Editing a minibinder against holo-[acyl-carrier-protein] synthase

The target is holo-[acyl-carrier-protein] synthase from Gammaproteobacteria.

Target sequence: MIAVGTDILKVDRIDDVVDRLGDRFVQRILTETEQAEYRASQQSNRLLAKRFAAKEAIAKALGTGIGRGVSWQDIQIEHDDNGAPLVRLSGGASDVAARRGGARVELSLADELDYVIAFAVLAK

Starting binder, the first reference: QPITADEVVRIVREAPSLLFFYVEEYFEARRGPPTPEQQEAAFEIRDLFNAGQREEAVRRLRELLAQ

This is the structural model for those sequences.
Amino acid sequence: MIAVGTDILKVDRIDDVVDRLGDRFVQRILTETEQAEYRASQQSNRLLAKRFAAKEAIAKALGTGIGRGVSWQDIQIEHDDNGAPLVRLSGGASDVAARRGGARVELSLADELDYVIAFAVLAK
Amino acid sequence: QPITADEVVRIVREAPSLLFFYVEEYFEARRGPPTPEQQEAAFEIRDLFNAGQREEAVRRLRELLAQ
């Protein structure tokens, strides 16, 4: 492995930002594909919290954090047939990963009632 | 109504992961997107939060938002 990144946050923090900014936050963090999933979800704010934590963790694993050419929009979270998360990088995130010799990002998510945690590995 | 500097500081103290998002929202509401220098300051503030230097991070955040 090349690097790791983690993020933890209270789901209530995401509730608060959605209450204040509504779709502005959602559209900034989620790709179009992910926004469709968000709108269809019965636990939409928990989904959003998971995606936010995942993208923060992934950006940390890239070595940049969000910014410095890496945006939330460069990172899309998908799932395989078993429901395991898959990471798709594009744009600046893909460029950073490649410059560091990374071929893929592995992602693990966990959540409890109050918290979401994300763990990402930039792998060869 | 645009988010105030005091509100950004209050939120980020409890949720440092939201720092970059709220810095962008703060400046977008006022003078437009943060400059490259302001973005770099935000990254340094984020590094201070990650290093556990919370009060220094907050002090620098207030300085950034006062620009």
């Amino acid at each position: 492995m090349i690097a790791v990144g983690t993020d933890i946050l209270k789901v209530d923090r995401i509730d608060d930002v959605v209450d204040r900014l509504g779709d502005r936050f959602v559209q900034r963090i989620l790709t179009e594909t992910e926004q469709a999933e968000y709108r269809a979800s019965q636990q939409s704010n928990r989904l959003l919290a998971k995606r936010f934590a995942a993208k923060e963790a992934i950006a940390k694993a890239l070595g940049t954090g969000i910014g410095r050419g890496v945006s939330w929009q460069d990172i899309q979270i998908e799932h395989d047939d078993n429901g395991a998360p898959l990471v798709r990088l594009s744009g600046g995130a893909s460029d950073v990963a490649a410059r560091r010799g990374g071929a893929r990002v592995e992602l693990s998510l966990a959540d409890e009632l109050d918290y979401v945690i994300a763990f990402a590995v930039l792998a060869k | 109504q645009p988010i105030t500097a005091d509100e950004v500081v209050r939120i980020v103290r409890e949720a440092p992961s939201l720092l970059f998002f709220y810095v962008e929202e703060y400046f977008e509401a006022r003078r437009g997107p943060p400059t490259p220098e302001q973005q770099e300051a935000a990254f340094e503030i984020r590094d201070l939060f990650n290093a556990g230097q919370r009060e220094e991070a907050v002090r620098r955040l207030r300085e950034l938002l006062a620009q």

All structures and binding effects here are computed, and would need confirming by experiment.

Q: True or false: the binder edits F21Y, E25A, F43K and R46W would boost predicted affinity?

A: False; it falls sharply. The mutant cannot be placed reliably, so its contacts are unknown. In the reference, binder F21 nestles among target L21, F25, R28 and W72, and E25 pairs with target R24. Binder F43 and R46 hold the target's T64–R68 loop. Any of these may be missed.

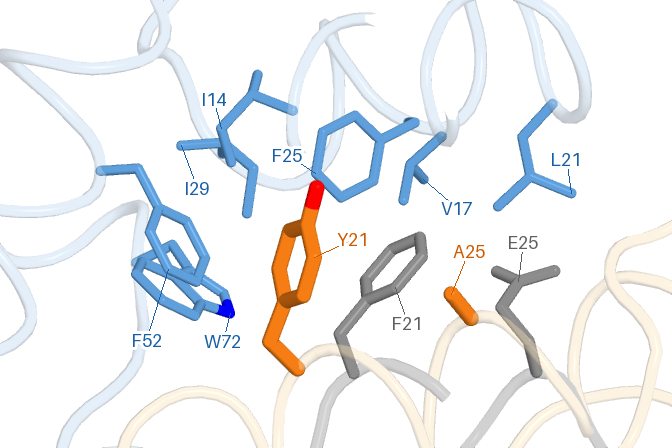
F21Y and E25A near target L21, F25 and W72, with old side chains gray, new ones orange and target residues blue. The close-ups each come from a single predicted structure, whose polar contacts are dashed; the text follows the consensus of the predictions, so the two can differ.

Q: Are A15Y and S17L harmful or helpful?

A: Very harmful, the prediction says. Y15 adds a hydrogen bond to target D16, but leucine lacks the hydroxyl that S17 offered target D7. The new bulk may also shift the binder, since its I3, E14 and F20 all lose contacts.

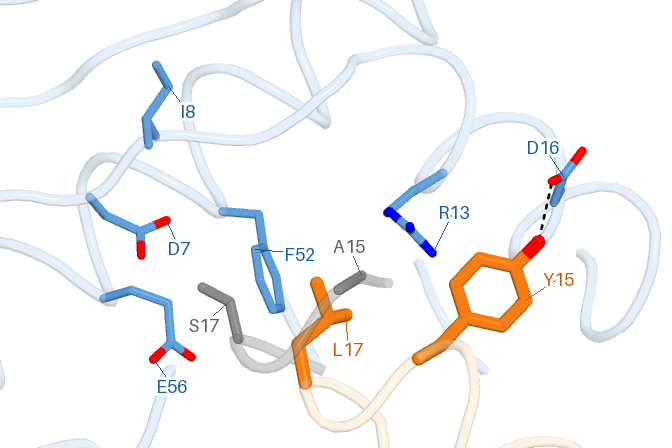
S17L and A15Y near target D7, R13, D16 and F52.

Q: Do E24A and E25R raise predicted binding?

A: They don't; they lower it greatly, leaving no trustworthy pose. The glutamates formed salt bridges with target R28 and R24, respectively. Removing both and adding a positive charge probably suits this basic patch poorly.

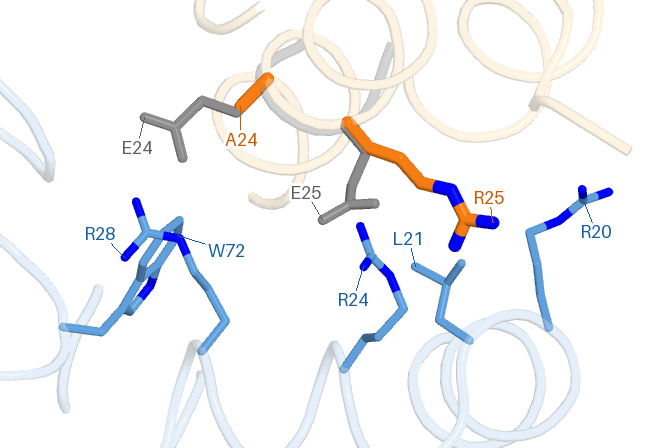
E25R and E24A laid onto the reference pose, near target R24 and R28.

Q: Can you tell me whether E7Y, S17E, F20Q and E40Q improve or worsen modelled binding?

A: They worsen it. Binder positions 7 and 40 give up salt bridges to target R20 and R68, and Q20 loses the phenylalanine's contact with target I66 and G67. E17 puts a negative charge beside target D7, likely turning a hydrogen bond into repulsion.

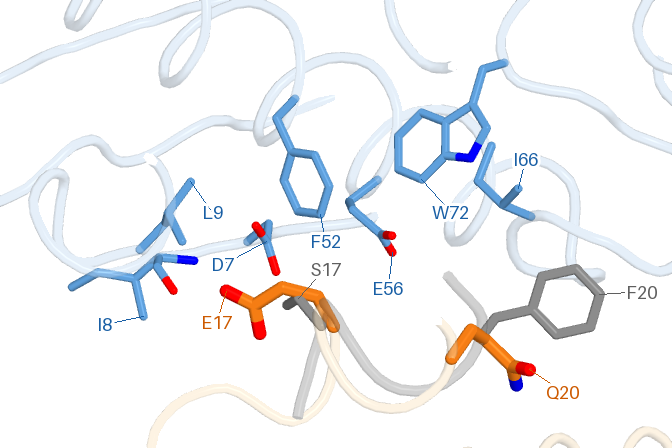
S17E and F20Q near target D7, E56 and I66.

Q: True or false: F20M, E40R, F43R and N50H would strengthen predicted binding?

A: False; it weakens. R40 abandons the salt bridge to target R68, and R43 sets a like charge against that same arginine, a plausible cause. M20 only brushes target I66 and W72, as H50 does target K60.

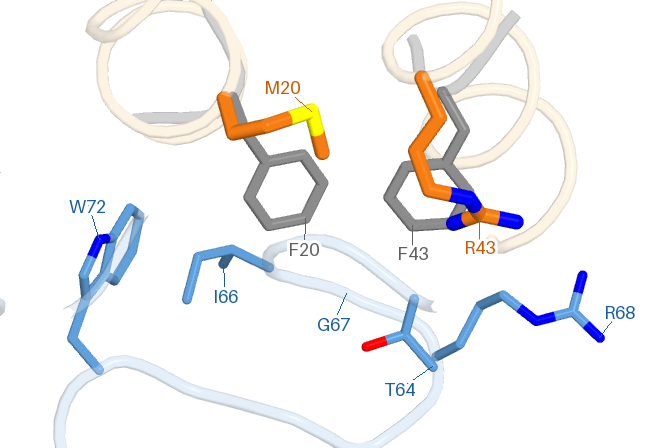
F43R and F20M near target I66, R68 and W72.

Q: Is the combination F21Y, Y22F, E24Y and E40S harmful or helpful?

A: Harmful, going by the prediction. Y21 keeps its predecessor's contacts, and F22 adds target L21 to its contact with V17. But Y24 loses the salt bridge to target R28, and S40 holds target R68 by only a hydrogen bond. Binder E28 takes up R28, which apparently does not compensate.

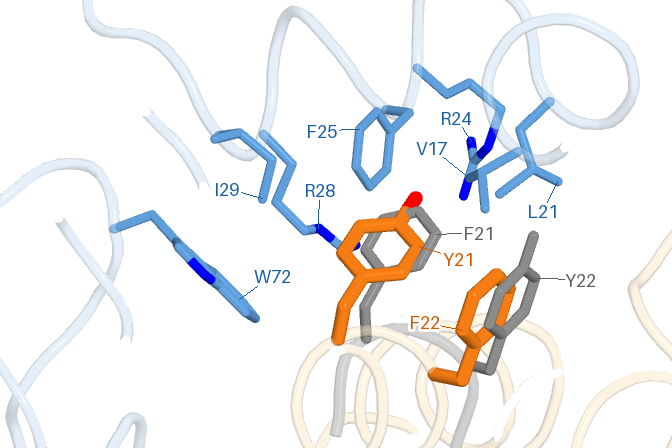
F21Y and Y22F near target V17, L21, F25 and W72.

Q: Do E7Q, F20V, R31T and F43R raise computed affinity?

A: No, they lower it steeply. Q7 cannot keep the salt bridge to target R20, short V20 misses target I66 and G67, and R43 again brings positive charge to target R68. Binder R46 also loses part of its hold on that loop. Position 31 makes no lasting contact either way.

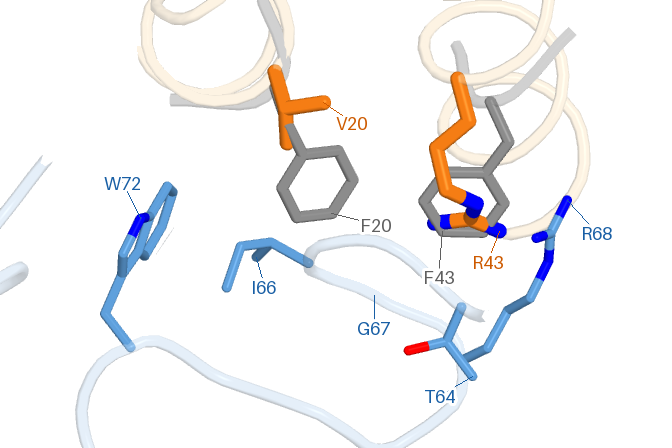
F43R and F20V near target I66, G67 and R68.

Q: Do F21A and F43M improve or worsen predicted binding?

A: They worsen it considerably. M43 still lies against target G67 and R68, but A21 retains only target F25, losing L21, R28 and W72. Emptying this largely hydrophobic pocket looks like the main cost.

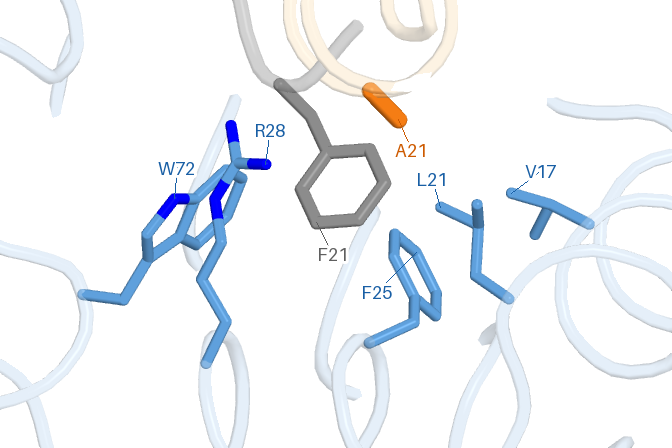
F21A near target L21, F25, R28 and W72.

Q: True or false: I3Y, F20M, E25D and N50D would boost modelled affinity?

A: True, it goes up, and this mutant becomes the reference. Y3 touches target R20, as isoleucine did, and also reaches L21, while the binder's P2 backbone gains a hydrogen bond to R20. M20 rests on target W72 instead of I66 and G67. D25 keeps the salt bridge to target R24, and D50 has no stable partner. The tyrosine's broader coverage may help, but no edit is isolated, and F20M has also appeared in a losing mutant.

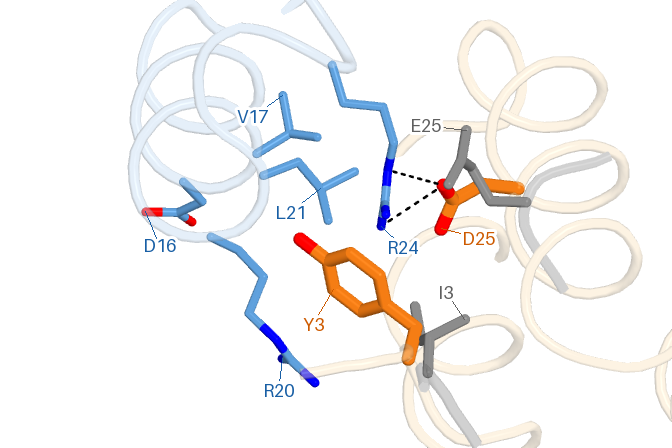
E25D and I3Y near target R20, L21 and R24.

Q: Are M20F and E24R harmful or helpful?

A: Strongly harmful, as modelled. The restored phenylalanine merely skims target I66, and the methionine's contact with target W72 is gone. R24 faces target R28 with a like charge where E24 made a salt bridge, which probably accounts for much of the drop.

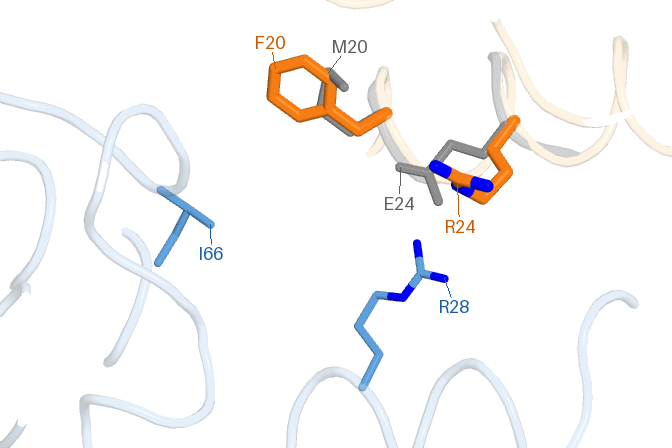
E24R and M20F near target R28 and I66, with the old binder laid onto the new pose.

Q: Do Q1R, Y3I, M20V and A29G raise predicted binding?

A: They don't; it drops a long way. R1 keeps its backbone hydrogen bond to target R20 but brings a like charge close. I3 scarcely reaches R20, binder P2 and E7 let go of it, and V20 loses target W72. Position 29 has no lasting contact, though glycine may loosen its helix.

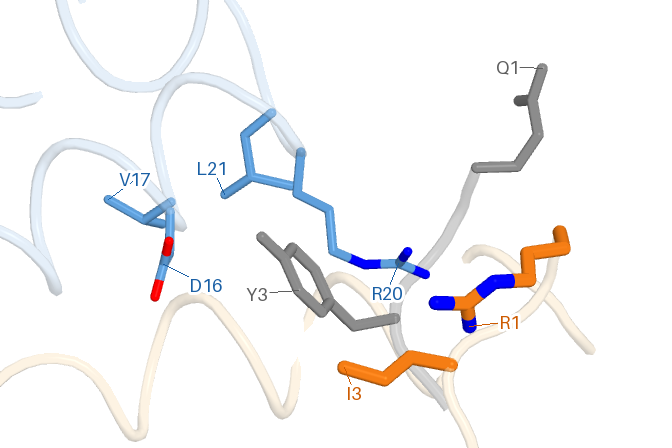
Y3I and Q1R near target R20 and L21.

Q: Can you tell me whether Y3N, S17N, M20R and R46A improve or worsen computed binding?

A: They worsen it greatly. N17 hydrogen-bonds to target D7 and the I8 backbone, and binder R20 trades target W72 for a salt bridge to E56 and a bond to the I66 backbone. These gains seem outweighed: N3 loses the tyrosine's coverage, and A46 cannot replace the arginine's hydrogen bonds to the backbone of target T64 and I66.

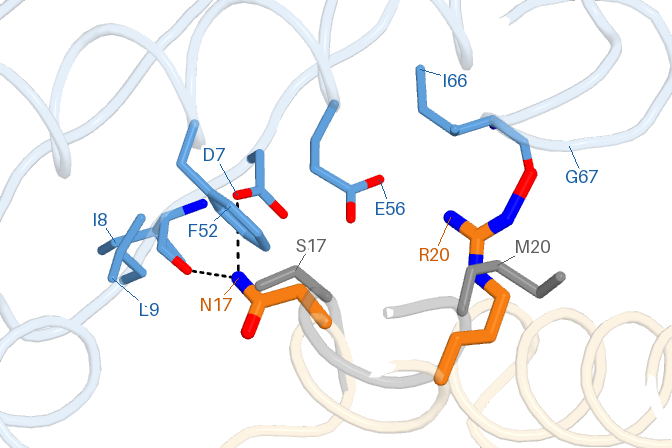
S17N and M20R near target D7, I8, E56 and I66.

Q: True or false: F43T and R46E would increase predicted affinity?

A: False; it falls heavily. T43 hydrogen-bonds to target R68 but loses G67. E46 forfeits the arginine's backbone bonds and sits near the negative target E56. Those bonds seem worth more than relieving the like charge between binder R46 and target R68.

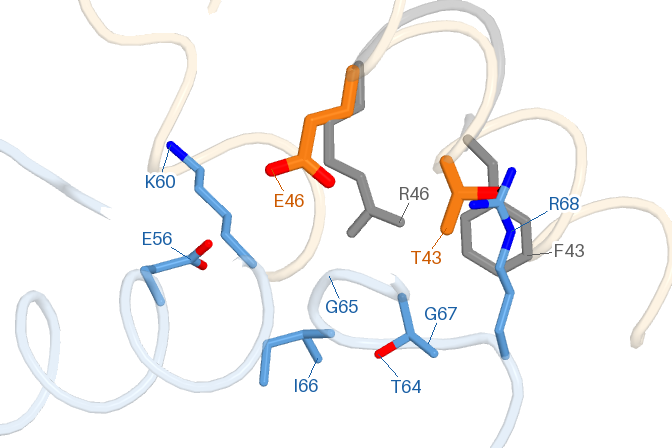
R46E and F43T near target E56, T64, I66 and R68.

Q: Are D25H and E28Q harmful or helpful?

A: Helpful, by the prediction, and this mutant is now the reference. H25 swaps a salt bridge with target R24 for contact with target L21, and Q28 gives up a salt bridge with target R28. Covering the leucine may be worth more than these charge pairs, but the contacts do not fully explain the gain.

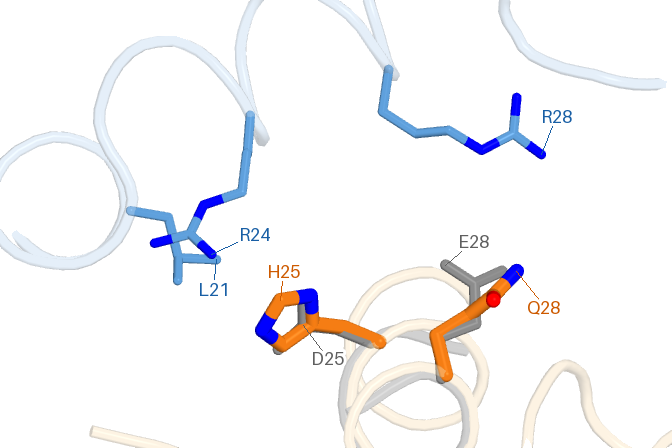
D25H and E28Q near target L21, R24 and R28.

Q: Do Q1R, Y3I, M20V and F43Y raise modelled binding?

A: No, they lower it sharply. Y43 preserves the contacts with target G67 and R68, so suspicion falls elsewhere. Binder positions 1, 2 and 7 lose their polar links to target R20, I3 falls short of target L21, and V20 leaves target W72.

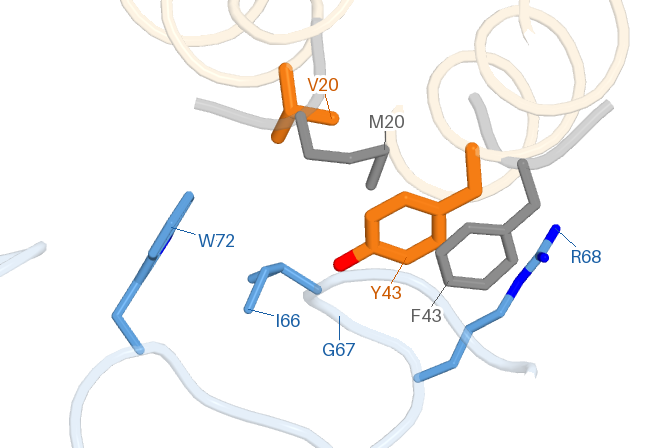
F43Y and M20V near target G67, R68 and W72.

Q: Do E14Q, S17F, F21Q and H25P improve or worsen predicted binding?

A: They worsen it severely, and no dependable pose emerges. E14 had only slight contact with target R13. However, F17 cannot hydrogen-bond to target D7, Q21 replaces a well-packed ring with a polar group, and P25 probably disrupts the helix that carried H25 to target L21.

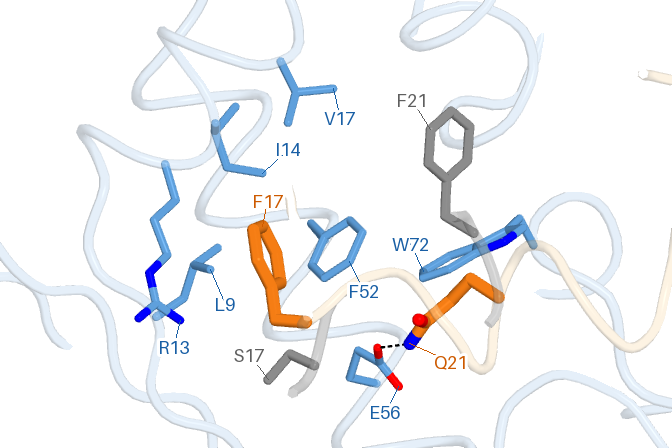
F21Q and S17F near target V17, F52 and W72.

The best design is the mutant made with D25H and E28Q, which also inherits I3Y, F20M and N50D. It is predicted to bind far better than the start, with a confidently modelled interface.

Final sequence: QPYTADEVVRIVREAPSLLMFYVEHYFQARRGPPTPEQQEAAFEIRDLFDAGQREEAVRRLRELLAQ

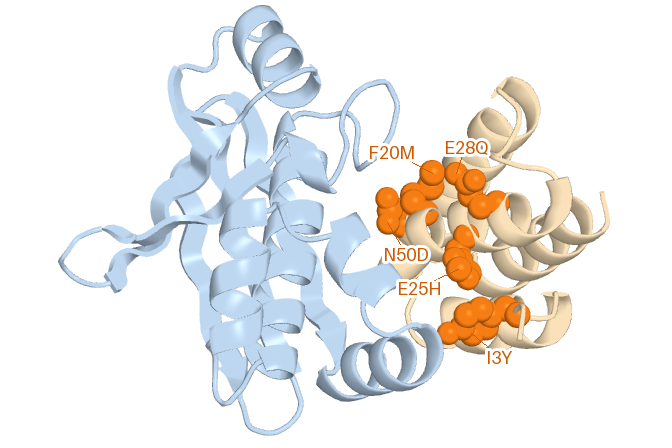
The final complex, with the target pale blue, the binder pale orange and side chains that differ from the start as orange spheres.

What does this target want? Edits always came in groups, so each preference is an inference. The predictions favor a hydrophobic core on the binder's second helix: F21 among target L21, F25, R28 and W72, flanked by L18 on target F25 and F52, Y22 on target V17, and M20 on target W72. They also favor rings at binder positions 3 and 25 that reach target L21, and a small polar residue such as S17 beside target D7.

Around that core, the predictions favor binder E7, E24 and E40 opposite target R20, R28 and R68, while the salt bridges from positions 25 and 28 appear dispensable. The target's T64–R68 loop seems to want a large uncharged side chain at binder position 43 and an arginine at 46 to hydrogen-bond with its backbone.

They disfavor shrinking binder positions 3, 20 or 21, putting bulk or negative charge at 17, and placing proline in the central helix. Apart from binder R46, positive charges facing the target's arginines also look best avoided.